Target, the bacterial cobalamin biosynthesis protein CbiX: MNALIVVAHGSRNKKSAQQVAALCQKISEKAQNKFDLVVHAFLQFASPLLGETIDDLVQRGARRVIVFPLFIAAGSHLLEDIPEAVETAGKTYPGVTFSITRHLGGIEALEDIIVHEVMTDVNFRE

Starting minibinder: SEKQRRIRELITRLARLNAAFIAAKAELAAAGGGGRAEELKERIEELEIQMDETAVQLLLEIMS

Predicted starting complex, target first:
Amino acid sequence: MNALIVVAHGSRNKKSAQQVAALCQKISEKAQNKFDLVVHAFLQFASPLLGETIDDLVQRGARRVIVFPLFIAAGSHLLEDIPEAVETAGKTYPGVTFSITRHLGGIEALEDIIVHEVMTDVNFRE
Amino acid sequence: SEKQRRIRELITRLARLNAAFIAAKAELAAAGGGGRAEELKERIEELEIQMDETAVQLLLEIMS
């Protein structure tokens, strides 16, 4: 079983958590034939936490867990916390493959989308 | 369209937040230590969270 975890920082703002969940649902719909499960998790302040999510997925039979960090900026504390949690999980579950993808802010396609939207707006006349 | 207007607003907000983030990081690098450095670290974390929230909203608009 292949699982994807979309990880966000977390905040006490419930609207923010709902928006992360909604984005995760849209990713799940687009990735139906790549992953058996797509779930979200938070580092702090909101449920579910990353550690709990990893434990739950492994108990449900996950043998490959991919972690996608939903961050624009590569802050050292946040990027250290995710690699540390994944390293701990790898030691706890040696029969499970864990990997971390490039974070959101490192994806070139996002920059292309932003430029496209701006260029469409400036095509008003001839 | 209303969707394109919301996307442009979110892009503008993200650009503003990024500019503030860069400025705060530069100020922190110059500050050394003490109470100002701690205030800047808190501000930088707040900006990172707002940038990430804005990016999620932008992606939701684009994918809708």

Every structure and outcome here is a computed prediction, not an experimental measurement.

## Step 1: positions 8 and 62

Q: What happens when the binder takes R to A at position 8 (helix 1) and I to L at position 62 (helix 2)?

A: Predicted binding is essentially unchanged, so the starting design stays. A8 gives up the arginine's salt bridge to target D121, while L62 rests against target E117 instead of I113. The salt bridge appears dispensable, unless the two effects cancel.

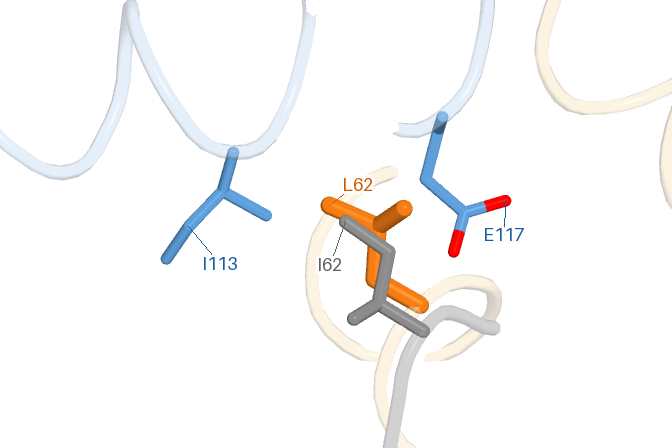
I to L at position 62 near I113 and E117, with the old side chain gray, the new one orange and target residues blue. Dashes in these pictures mark polar contacts in a single prediction; the text goes by what most predictions agree on, which may be fewer bonds.

## Step 2: position 57

Q: How does Q to S at position 57, in helix 2, fare?

A: It is computed to be about neutral and is not kept. Serine preserves the hydrogen bond to target Q19 but loses glutamine's packing against it, which suggests that the packing adds little.

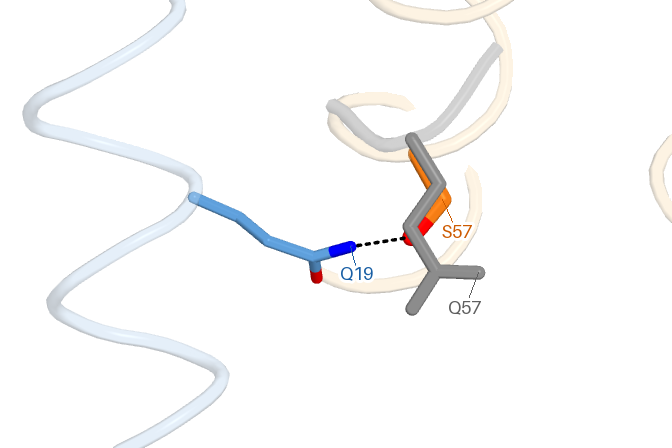
Q to S at position 57, beside target Q19.

## Step 3: position 60

Q: What follows from L to M at position 60, in helix 2?

A: The result is a predicted loss, and leucine stays. L60 lies against Q19, A22, L23 and K26 on a target helix. Methionine keeps the others but loses Q19, so branched leucine probably fills this patch better than a slender, flexible chain.

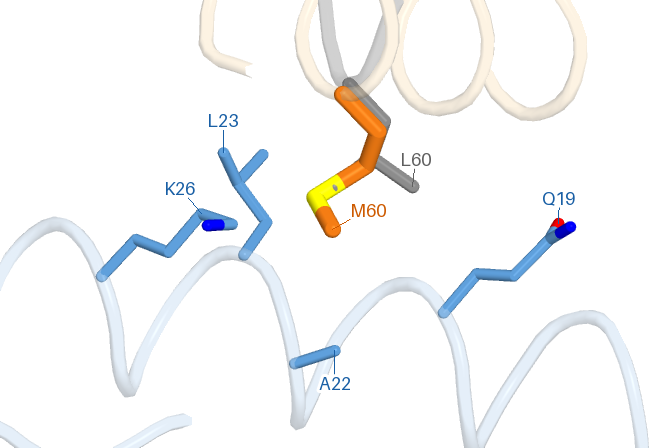
L to M at position 60, with target Q19, A22, L23 and K26.

## Step 4: position 45

Q: What does E to L at position 45, in helix 2, do?

A: Predicted binding holds about level, and the substitution is set aside. Glutamate hydrogen-bonds to target H9, whereas leucine cannot and only grazes it. That bond seems to carry little weight.

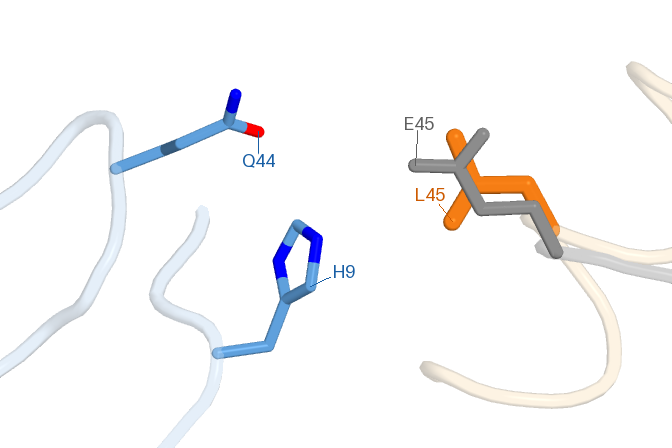
E to L at position 45, near target H9 and Q44.

## Step 5: positions 21, 45, 51 and 59

Q: What comes of F to M at position 21 in helix 1, with E to S at 45, M to V at 51 and L to V at 59 in helix 2?

A: The set is computed to be unfavorable and is dropped. The variant cannot be placed reliably on the target, so its contacts are unknown. Beforehand, F21 meets target A73, E45 bonds to H9, M51 covers I72, and L59 touches L23 and L104. Smaller side chains may underfill these sites, but no single substitution can be blamed.

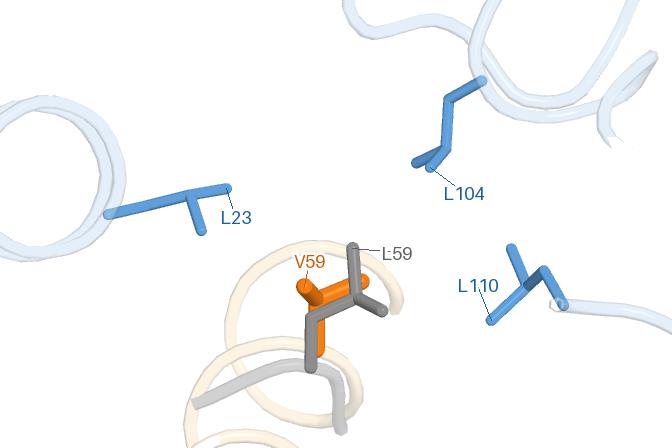
L to V at position 59, with target L23, L104 and L110.

## Step 6: positions 21 and 56

Q: How does the binder respond to F to Y at position 21 (helix 1) and V to T at position 56 (helix 2)?

A: There is no clear predicted change, and neither is adopted. Tyrosine sits against target A73 as phenylalanine does. Threonine retains valine's contacts with target Q19, V20 and L23 but loses L70; its similar size and branching may explain the tolerance.

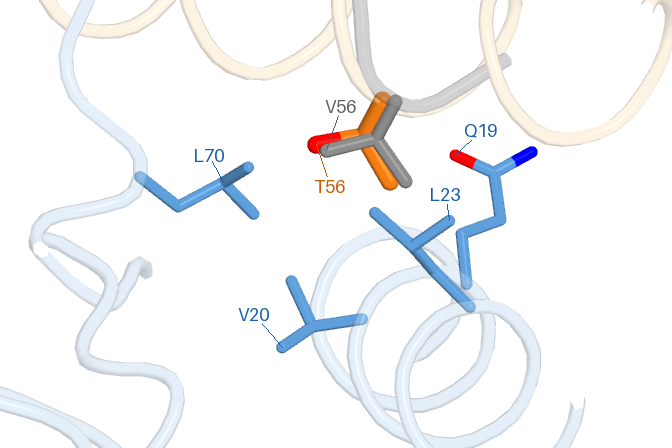
V to T at position 56, among target Q19, V20, L23 and L70.

## Step 7: position 58

Q: What is the effect of L to F at position 58, in helix 2?

A: This is a predicted gain, and the variant becomes the best design so far. Leucine only brushes target I114, while phenylalanine lies against I113, I114 and E117. Binder I62 also picks up E117. The larger ring probably buries hydrophobic surface on this target helix that leucine leaves exposed.

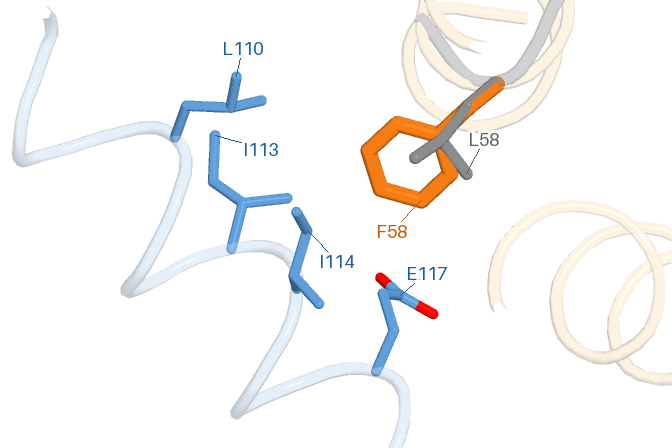
L to F at position 58, with target L110, I113, I114 and E117.

## Step 8: positions 45 and 63

Q: What about E to Q at position 45 and M to R at position 63, both in helix 2?

A: Predicted binding is sharply reduced, and both are discarded. Q45 touches target H9 without the former hydrogen bond. M63 rests along target K26 and K30, but arginine merely skims K26. Since step 4 loses the H9 bond harmlessly, the likelier cause is a positive charge placed beside these lysines, though the pair is not separated.

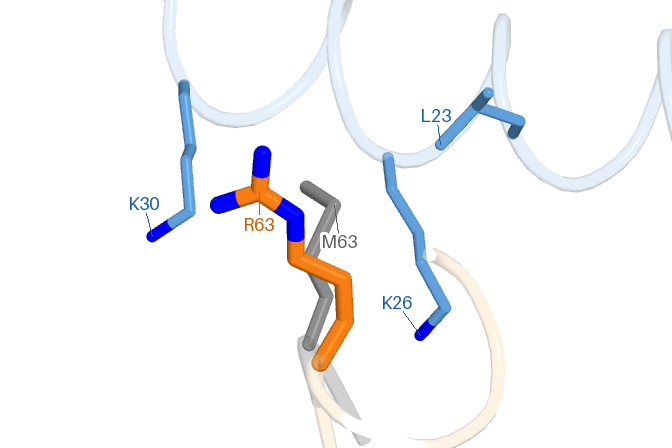
M to R at position 63, near target L23, K26 and K30.

## Step 9: positions 18 and 21

Q: Where do N to M at position 18 and F to Y at position 21, both in helix 1, lead?

A: The pair is computed to be favorable and is carried forward. Position 18 has no lasting target contact before or after, and Y21 keeps the contact with target A73. Binder M51 regains target I72, a contact present at the start. These small changes do not clearly explain the result, and neither substitution can be credited alone.

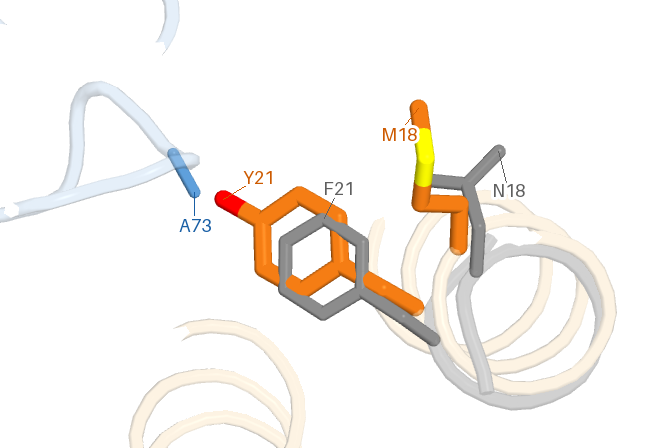
F to Y at position 21 and N to M at position 18, with target A73.

## Step 10: positions 49, 53, 58 and 60

Q: How does helix 2 take I to K at position 49, E to D at 53, F to L at 58 and L to F at 60?

A: A large predicted loss follows, so the step 9 design stands. K49 still touches target H9, while the shorter D53 keeps its hydrogen bond to S16 but loses the one to S11. L58 leaves target I113 and I114, only grazing L110, and F60 holds A22 and K26 but loses Q19 and L23. Binder M63 gains target I27. Undoing step 7 probably contributes, as may poorer fits at 53 and 60.

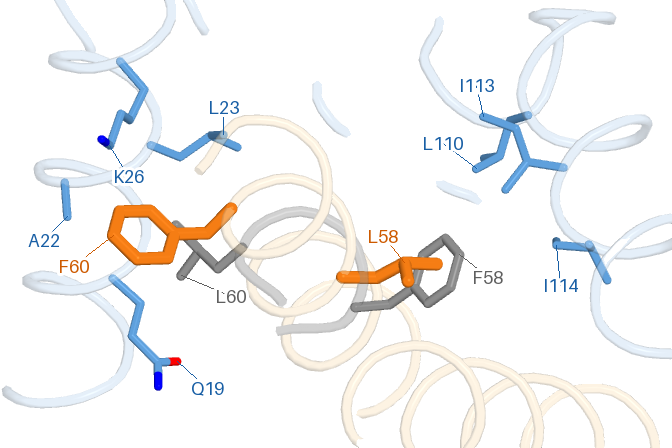
L to F at position 60 and F to L at position 58, with target Q19, A22, L23, K26, L110, I113 and I114.

## Step 11: positions 16, 45, 49 and 51

Q: What results from R to S at position 16 in helix 1, with E to V at 45, I to H at 49 and M to Q at 51 in helix 2?

A: Predicted binding is reduced, and none is kept. The binder shifts on the target, with its position 16 still out of contact. V45 trades target H9 for F45, H49 leaves H9 to hydrogen-bond with S11 and S16, and Q51 loses methionine's close fit against I72.

Binder L14 gains target I72, and E48 gains H9 and Q44. However, binder D52 loses target F71 and its bond to the I72 backbone, and E53 loses its bond to S16. The new contacts apparently fail to replace these.

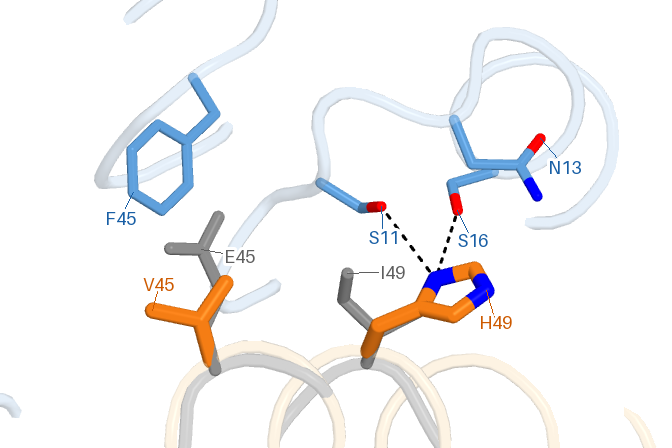
I to H at position 49 and E to V at position 45, with target S11, N13, S16 and F45 and the old binder laid onto the new pose.

## Step 12: positions 8, 11, 15 and 61

Q: What happens with R to K at position 8, I to A at 11 and A to L at 15 in helix 1, plus E to A at 61 in helix 2?

A: Predicted binding is improved, making this the best design so far. R8 has by now lost its target contact, whereas K8 lies against target V118 and V122 and hydrogen-bonds to the T120 backbone. A11 keeps target I114 and swaps V118 for E117, while L15 newly covers I114 and V118. Position 61 stays out of contact.

Binder R5, L14 and E48 gain target V122, I114 and A73 respectively, while I49 loses H9 and L60 loses K26. Moving bulk from 11 to 15 may seat helix 1 better, but the credit belongs to the group.

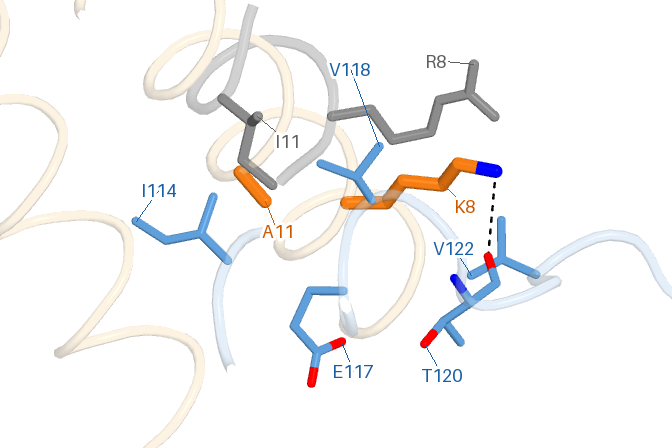
R to K at position 8 and I to A at position 11, with target I114, E117, V118, T120 and V122.

## Step 13: position 62

Q: What does I to K at position 62, in helix 2, bring?

A: Predicted binding stays much the same, and isoleucine remains. I62 only brushes target I113 and E117, while lysine forms a salt bridge with E117. Such a bridge may barely repay the cost of pulling its charges from water.

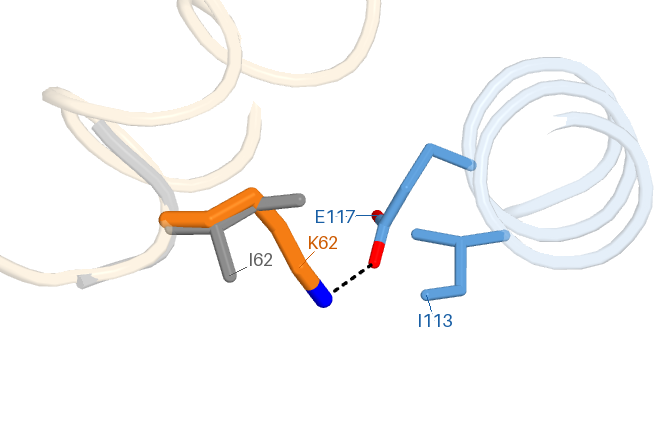
I to K at position 62, near target I113 and E117.

## Step 14: position 49

Q: How does I to H at position 49, in helix 2, fare alone?

A: The computed effect is negligible, and it is not adopted. I49 no longer holds the target, and histidine just grazes target S11. The hydrogen bonds of step 11 do not recur, so they may depend on that shifted pose.

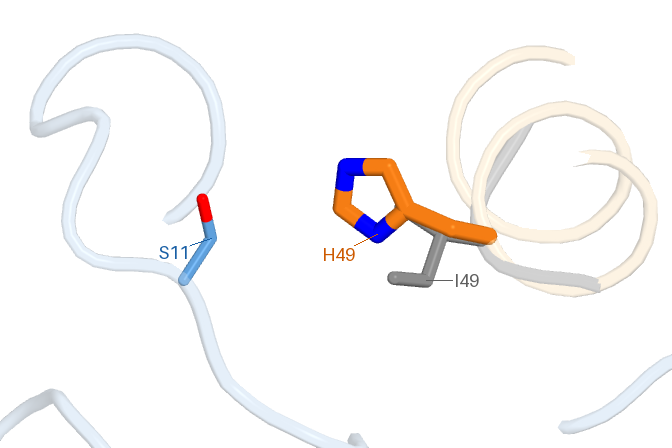
I to H at position 49, near target S11.

## Step 15: positions 20 and 62

Q: What if A to Q at position 20 (helix 1) accompanies I to K at position 62 (helix 2)?

A: Predicted binding is about unchanged, so neither is kept. Position 20 is off the interface with either residue. K62 again replaces a glancing contact with a salt bridge to target E117, echoing step 13.

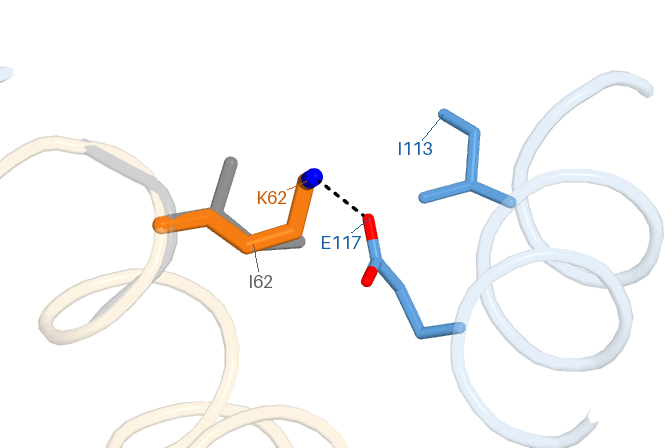
I to K at position 62, beside target I113 and E117.

## Step 16: position 41

Q: What comes of K to R at position 41, in helix 2?

A: It makes no clear predicted difference and is set aside. Both side chains are positive, and neither stays in touch with the target.

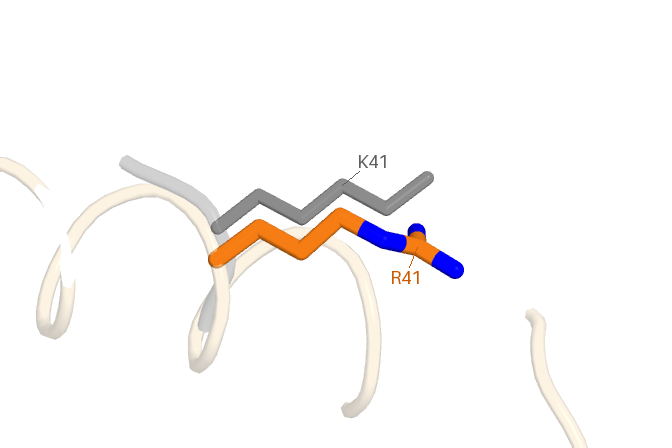
K to R at position 41, with no target residue close enough to draw.

## Step 17: positions 8 and 55

Q: What follows from K to L at position 8 (helix 1) and A to V at position 55 (helix 2)?

A: The pair gives a predicted loss and is dropped. L8 touches target V118 and D121 but loses V122 and the T120 backbone bond. V55 adds target L104 and L110 to alanine's I72, and binder L60 regains K26. Meanwhile binder R5 loses target V122, and A11 loses I114 and E117. Helix 1 seems to loosen, whether from the missing lysine or from valine wedging it away.

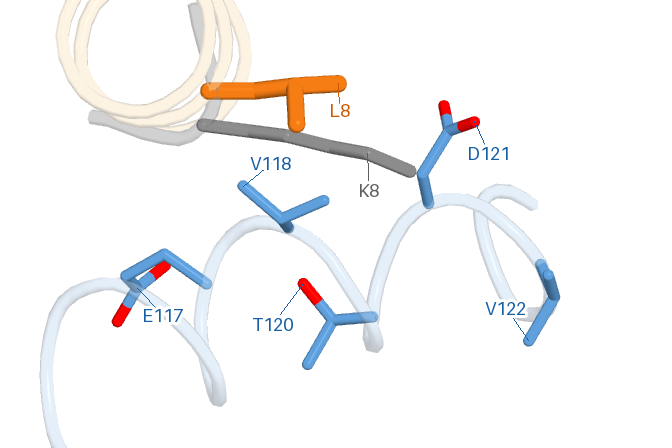
K to L at position 8, with target E117, V118, T120, D121 and V122.

## Step 18: positions 8, 48, 56 and 59

Q: How does K to L at position 8 in helix 1 combine with E to V at 48, V to W at 56 and L to W at 59 in helix 2?

A: The combination is computed to be strongly unfavorable and is discarded. No dependable binding pose emerges. The substitutions remove K8's bond to target T120 and replace E48, which touches A73. V56 and L59 already fit against target L23 and its neighbors, so crowding by two tryptophans is a plausible, unproven cause.

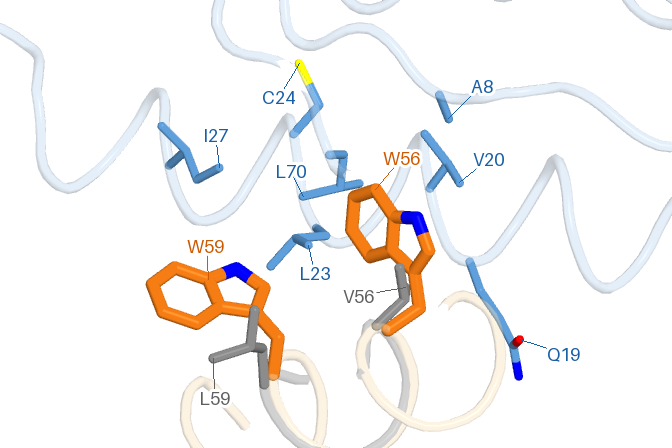
V to W at position 56 and L to W at position 59, laid onto the earlier pose, with target A8, Q19, V20, L23, C24, I27 and L70.

## Step 19: positions 58 and 62

Q: What do F to S at position 58 and I to V at position 62, both in helix 2, do?

A: Predicted binding falls steeply, and neither is kept. S58 loses the ring's contacts with target I113, I114 and E117, and V62 loses isoleucine's light touch. Binder L60 regains target K26, but R5 loses V122, and K8 loses V118 and its T120 bond. Given step 7 and the tolerance of position 62, removing the ring is the probable main cause.

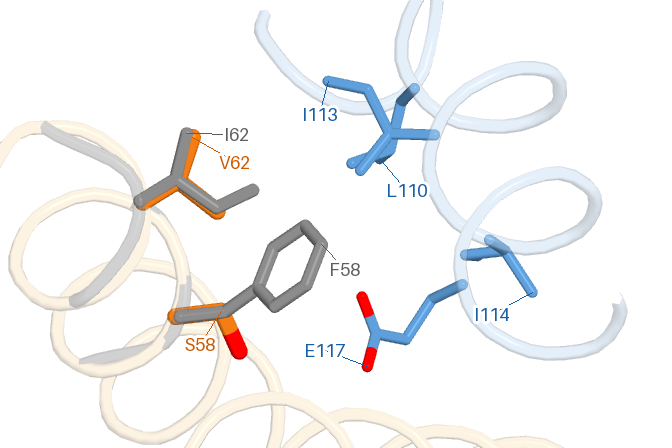
F to S at position 58 and I to V at position 62, with target L110, I113, I114 and E117.

## The final design

The best design overall comes from step 12. It carries the substitutions of steps 7, 9 and 12, has a confidently modelled interface, and shows a large predicted gain over the start.

Final sequence: SEKQRRIKELATRLLRLMAAYIAAKAELAAAGGGGRAEELKERIEELEIQMDETAVQFLLAIMS

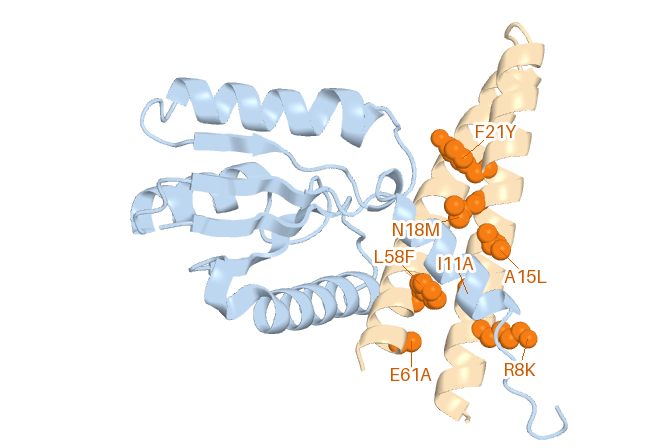
The final complex, with the target pale blue, the binder pale orange and side chains that differ from the start as orange spheres.

## What this target wants

The predictions favor hydrophobic coverage of two target helices. Against I113, I114 and E117, an aromatic ring at binder position 58 has the clearest support. Around target L23, they favor a small branched residue at 56, leucine at 59 and 60, and uncharged methionine at 63 beside K26 and K30.

On helix 1, the favored combination is K8 bonding to the target T120 backbone, a small A11, and L15 over I114 and V118. At the target's F71 to A73 loop, the best model keeps binder Y21, M51 and A55 in contact and D52 bonded to the backbone, while E53 bonds to target S16. These roles are not tested singly.

Binder positions 41, 45, 49, 57 and 62 tolerate the single substitutions tried, and a salt bridge to target E117 brings no clear predicted benefit. The predictions argue against shrinking 58 or replacing L60. With less certainty, because other substitutions accompany them, they also disfavor arginine at 63, tryptophans at 56 and 59, leucine at 8 paired with valine at 55, and shifts that pull D52 off the target's loop.